Biochemist: A tryptophan sits on a helix at this site, near a run of strands. The target is a GIY-YIG nuclease family protein from Mycolicibacterium, and we start with a helical minibinder.

Target sequence: MKWEQFTTLEAAAKFAPTSPGVYAIGTVSRLHGLPISTSWAYIGMAKNLRQRIAQHLPNSEFNKMLRAWIHANHAVVEIWTKKLTSADEADALETLMIGELNPIFNTMKRTNLGKKDDNEQS

Starting binder: QSKREQIIRLSKSFRRSQRRIDERFESALNAGKDPSGVIASARKLHTDFQKELHKLMLEAYDDDDFDDDDEDFDDDDQ

Structural biologist: Every structure here comes from a model, and every effect on binding is computed from those structures rather than measured. That tryptophan, target W69, faces the binder's second helix. All mutations are in the binder, and each design is compared with its parent, the best design so far.

Biochemist: Binder F49, in the second helix, rests against target N73. In the model, does F49Y tighten or loosen the complex?

Structural biologist: It loosens it greatly, and no reliable pose emerges. Tyrosine adds only a hydroxyl, so the ring tip may lack room or a partner for a polar group. We keep the starting design.

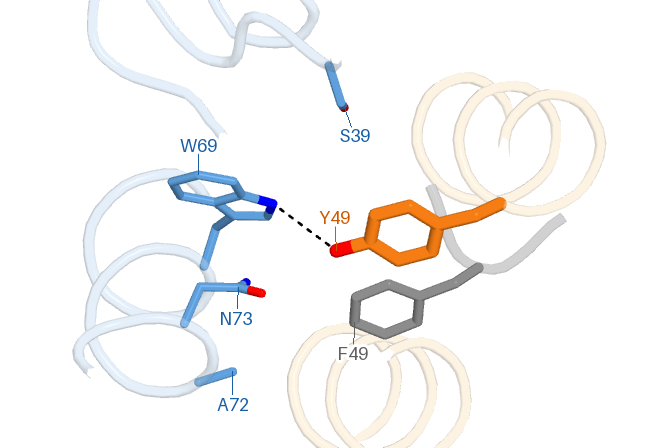
F49Y with target S39, W69, A72 and N73, showing the old side chain in gray, the new one in orange and target residues in blue. Only one of the repeated predictions is pictured each time, with dashes for its possible hydrogen bonds; the text counts only contacts that most of the models share.

Biochemist: Next door, binder Q50 hydrogen-bonds to target T27 and N73 and touches S39. Does Q50N raise, lower or preserve predicted binding?

Structural biologist: It lowers it sharply, leaving the binder's placement uncertain. Asparagine keeps the amide but is one carbon shorter, so reach probably matters. Q50 stays.

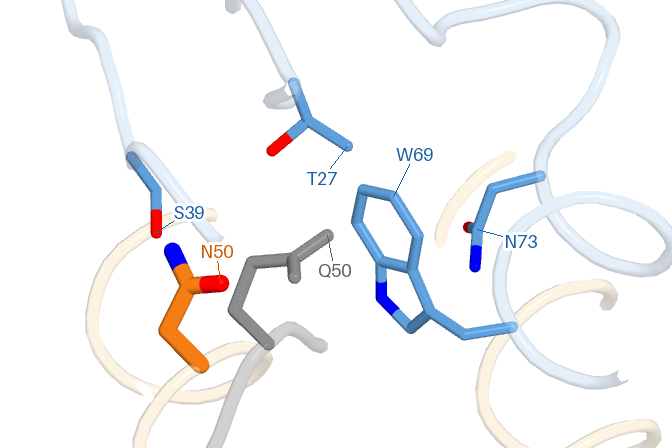
Q50N with target T27, S39, W69 and N73.

Biochemist: A turn along, binder L53 lies against target W69 and A72. Does L53G cost us any predicted binding?

Structural biologist: Yes, a great deal, and the model cannot settle on a pose. Glycine likely both uncovers a hydrophobic patch and weakens the helix. L53 stays.

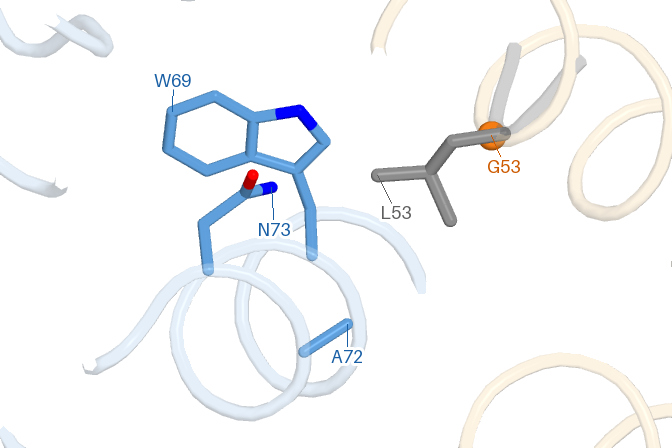
L53G laid onto the parent's pose, with target W69, A72 and N73.

Biochemist: Take S11N, Q50N, M57L and D67E together. Besides Q50's contacts, binder S11 in the first helix bonds to the backbone of target A72, and binder M57 in the second touches target M65, A68, W69 and F105. Binder D67, in a loop, forms a salt bridge with target K64. Is the prediction better, worse or a tie?

Structural biologist: Far worse, with no dependable pose, so none is kept. Q50N was damaging alone and could account for this, which leaves the other three unjudged.

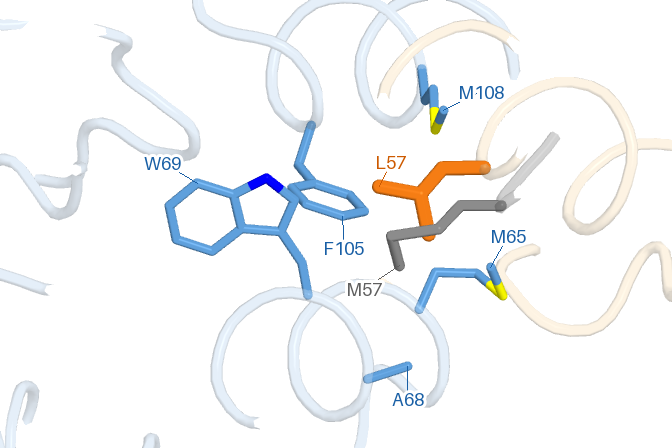
M57L with target M65, A68, W69, F105 and M108.

Biochemist: Binder I7, in the first helix, only grazes target A72. Would I7K make the binder better?

Structural biologist: Probably not; it is predicted to be far worse, with no clear placement. So faint a contact doesn't explain that, though isoleucine might support the binder's own fold. I7 stays.

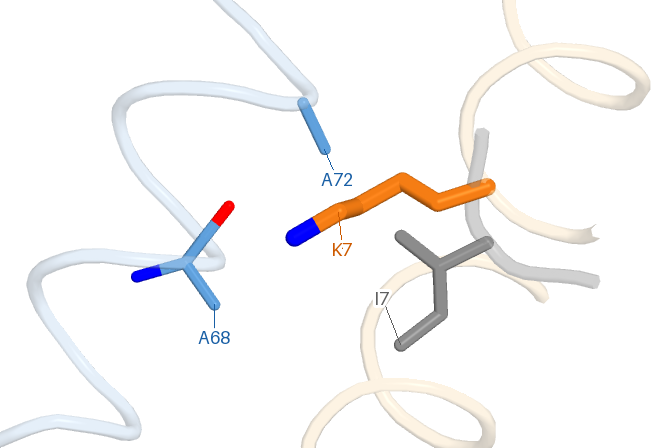
I7K laid onto the parent's pose, with target A68 and A72.

Biochemist: L53F changes the leucine over target W69 and A72, and D70H changes a third-helix residue with no lasting target contact. Is the pair a predicted gain, loss or neutral?

Structural biologist: A large loss, without a trustworthy pose, so we drop both. Taken with the glycine result, it suggests binder position 53 needs something leucine-sized, although D70H could share the blame.

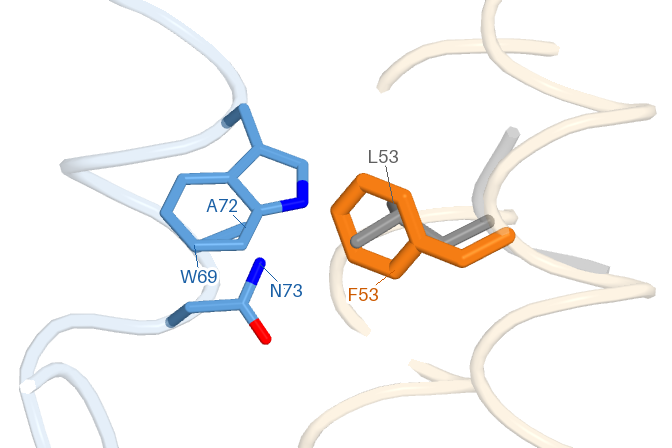
L53F with target W69, A72 and N73.

Biochemist: Binder E26, in the first helix, touches target H32, and binder L58, in the second, touches target M108. Do E26K and L58D together tighten or loosen the modelled complex?

Structural biologist: They loosen it, so the parent stands. Binder K26 still meets target H32, but binder D58 has no steady partner. The pose shifts: binder K3 and I7 reach target M65, and binder R4 reaches target A68. Meanwhile binder S11 and H46 lose their hydrogen bonds to target A72 and T27, and binder F14 leaves target V76. A carboxylate probably suits the methionine surface poorly, but neither mutation is isolated.

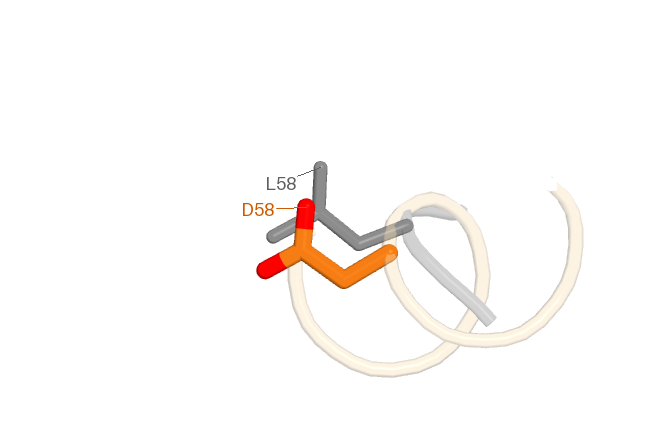
L58D with the old binder laid onto the new pose and no target residue near enough to draw.

Biochemist: Consider S11Q with Q50R, replacing the serine bonded to target A72 and the glutamine bonded to target T27 and N73. Does that raise, lower or preserve computed binding?

Structural biologist: It lowers it greatly, and the pose is unresolved. Both side chains grow and may overshoot their hydrogen-bond partners, though either could be responsible. Neither is kept.

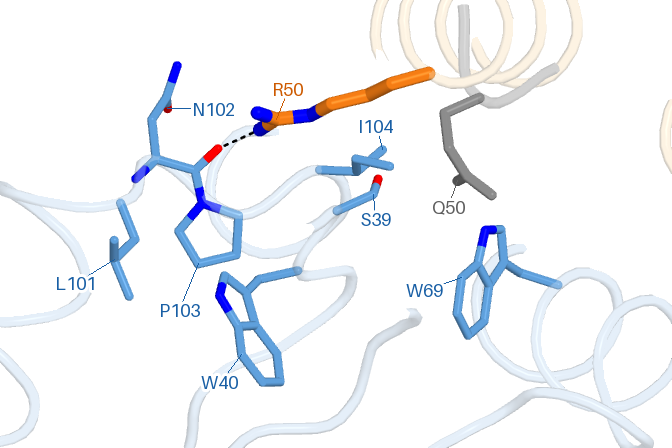
Q50R with target residues including S39, W40, W69 and I104.

Biochemist: Binder H46, in the second helix, hydrogen-bonds to target T27 and S37 and lies against S29, T38 and S39 on the strands. Binder D22 brushes target R30, L31 and H32, binder H54 touches target I104, and binder F73 touches target A68. Does combining D22Q, H46V, H54F and F73W cost predicted binding?

Structural biologist: Yes, heavily, and no convincing pose remains. Valine cannot make histidine's hydrogen bonds, a plausible cause, but these changes span all three helices. We keep the parent.

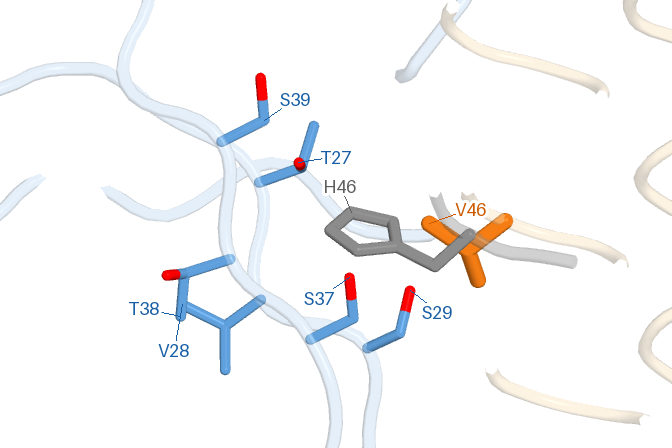
H46V with target T27, S29, S37, T38 and S39.

Biochemist: Then tag H46L alone, replacing that histidine on the target's strands: better, worse or tie?

Structural biologist: Far worse in the prediction, with no settled placement. Leucine offers similar bulk without polarity, which suggests these serines and threonines need a hydrogen-bonding partner. H46 stays.

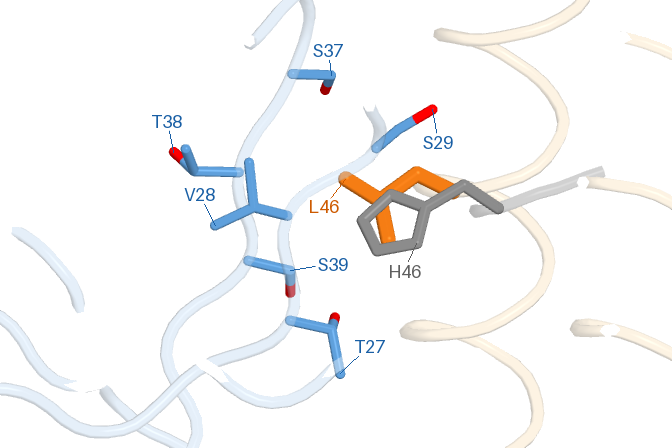
H46L with target T27, S29, S37, T38 and S39.

Biochemist: Now H46T comes with L58K, F66A and D67K. Beyond the histidine's bonds, these affect binder L58 against target M108, binder loop residue F66 against target K64, M65 and A68, and the salt bridge to target K64. Would they make the binder better?

Structural biologist: Probably not; the design looks far worse in the model and has no reliable pose, so we discard it. Threonine may be too short, alanine removes a ring, and binder K67 could repel target K64. Their effects can't be separated.

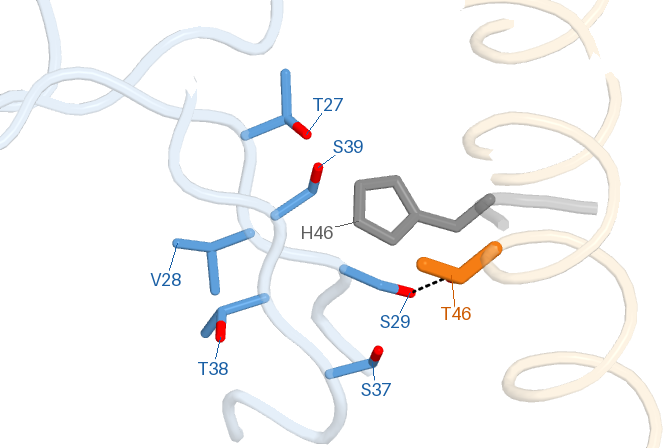
H46T with target T27, S29, S37, T38 and S39.

Biochemist: Binder S11, R15, I39 and F49 meet target A72, A75, L31 and N73, respectively. Label the combination of S11A, R15Q, I39M and F49L as a predicted gain, loss or neutral.

Structural biologist: A large loss, with the placement in doubt. Removing serine's hydroxyl while reshaping three packing residues may disturb both helices' fit, but no single mutation can be blamed. The starting design remains the parent.

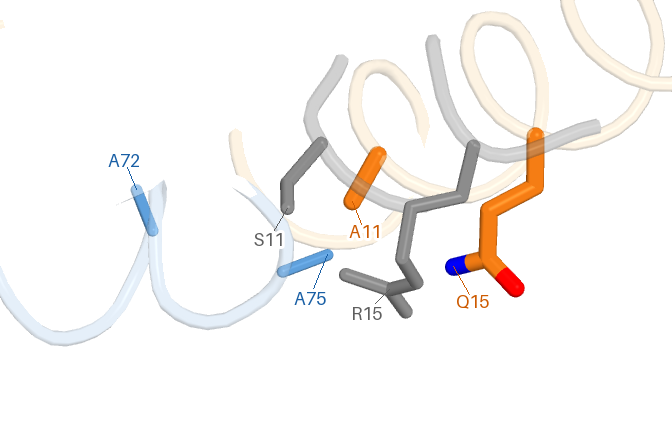
R15Q and S11A laid onto the parent's pose, with target A72 and A75.

Biochemist: H46F puts another ring in place of the histidine bonded to target T27 and S37. Does it tighten or loosen the modelled complex?

Structural biologist: It loosens it, though less severely than leucine, and again the pose is uncertain. A flat ring may recover some packing while still missing the hydrogen bonds. We keep histidine.

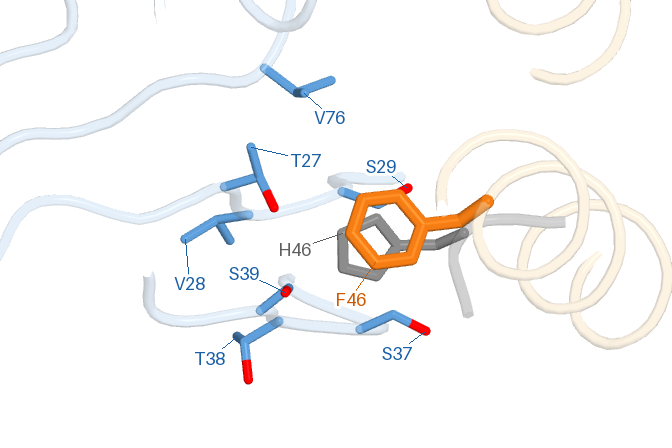
H46F with target residues including T27, S29, S37, S39 and V76.

Biochemist: Binder Q18, in the first helix, makes only glancing contact with target S29 and V76. Does Q18H raise, lower or preserve predicted binding?

Structural biologist: It raises it greatly, and this becomes the parent. Binder H18 hydrogen-bonds to target S29 and the backbone of R30. The pose shifts, so binder D22 packs against target L31 and bonds to the backbone of H32, while binder I39 gains target I36. Binder Q50 gives up its bond to target T27. The rigid polar ring probably anchors the first helix to the strand better than a flexible glutamine does.

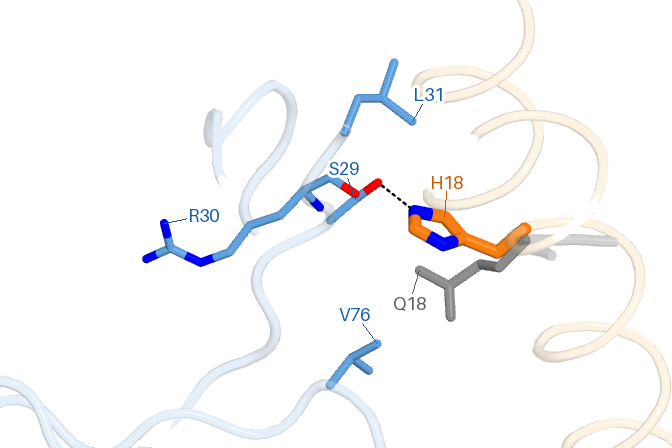
Q18H with target S29, R30, L31 and V76.

Biochemist: In this parent, binder E26 touches target H32, while binder A60, in the second helix, has no steady target contact. Do E26R and A60K cost us any predicted binding?

Structural biologist: No, the model shows a gain, and both carry forward. The pose moves again, and binder R26 keeps the packing against target H32 while adding a hydrogen bond to it. Binder K60 still has no steady partner. Arginine's long reach and donor groups are a plausible explanation, but the gain belongs to the pair.

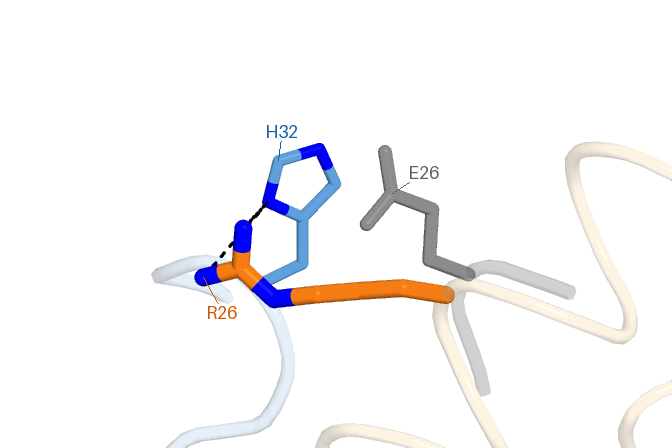
E26R with target H32.

Biochemist: Binder F25, in the first helix, covers target L31 and H32, and binder A42, in the second, sits against target L31 and I36. Tag F25Y with A42D: better, worse or tie?

Structural biologist: Far worse by prediction, with no credible pose, so neither is kept. Both put polar groups beside target L31. Burying aspartate's charge there seems especially costly, though the tyrosine may contribute.

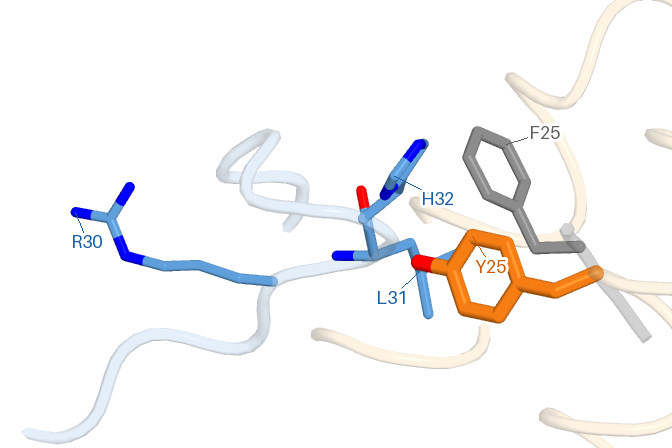
F25Y laid onto the parent's pose, with target R30, L31 and H32.

Biochemist: Binder H54 touches target I104, and binder M57 now touches target M65, W69 and F105. Binder S27 and D62, in the first and second helices, have no consistent target contact. Would S27A, H54V, M57L and D62N together make the binder better?

Structural biologist: Probably, yes; predicted binding improves, and all four are kept. Binder V54 still meets target I104, binder L57 retains only target W69, and binder A27 and N62 make no steady contact. Binder Q50 gains packing against target W69, while binder F66 and F73 lose target M65 and H71, respectively. Valine may suit the hydrophobic isoleucine, and alanine may steady the helix, but the contacts don't clearly explain the gain. M57L also appeared in an earlier losing combination, so a group's result is no verdict on each member.

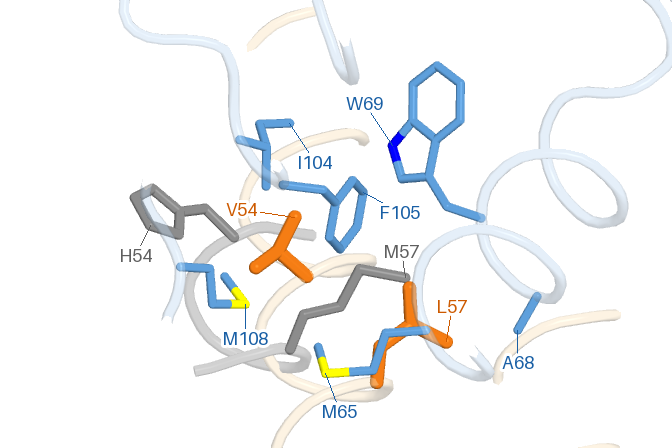
M57L and H54V with target M65, A68, W69, I104, F105 and M108.

Biochemist: Which design is best overall?

Structural biologist: That one, carrying Q18H, E26R, S27A, H54V, M57L, A60K and D62N. It is predicted to bind far better than the start, and its interface is modelled with confidence.

Final binder: QSKREQIIRLSKSFRRSHRRIDERFRAALNAGKDPSGVIASARKLHTDFQKELVKLLLEKYNDDDFDDDDEDFDDDDQ

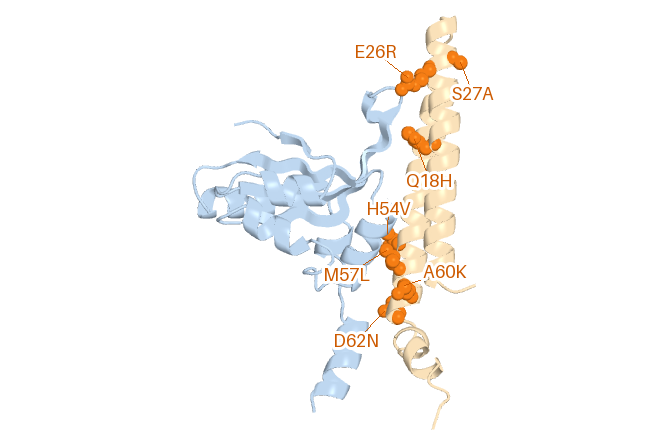
The whole final complex, with the target in pale blue, the binder in pale orange and side chains that differ from the start as orange spheres.

Biochemist: So what does this target want from a binder?

Structural biologist: The predictions favor polar rings against its strands: binder H18 bonding to the backbone of target R30, and binder H46 bonding to target T27 and S37. Nearby, they favor nonpolar binder F25, I39 and A42 around target L31 and I36. Hydrogen bonds border that patch, from binder D22 and R26 to target H32 and from binder R43 to the backbone of target I36.

On the target's helical side, they favor binder F49 against target N73, a full-length glutamine at binder position 50 bonding to target W69 and N73, and binder L53 over target W69 and A72. Binder S11 bonds to the backbone of target A72, and aliphatic binder V54, L57 and L58 cover target I104, W69 and M108.

They disfavor nonpolar replacements for binder H46, a shorter amide at 50, tyrosine at 49, glycine at 53 and lysine at 7. Less certainly, because the evidence comes from combined mutations, they argue against acidic side chains at binder positions 42 and 58, where the target offers hydrophobic surface.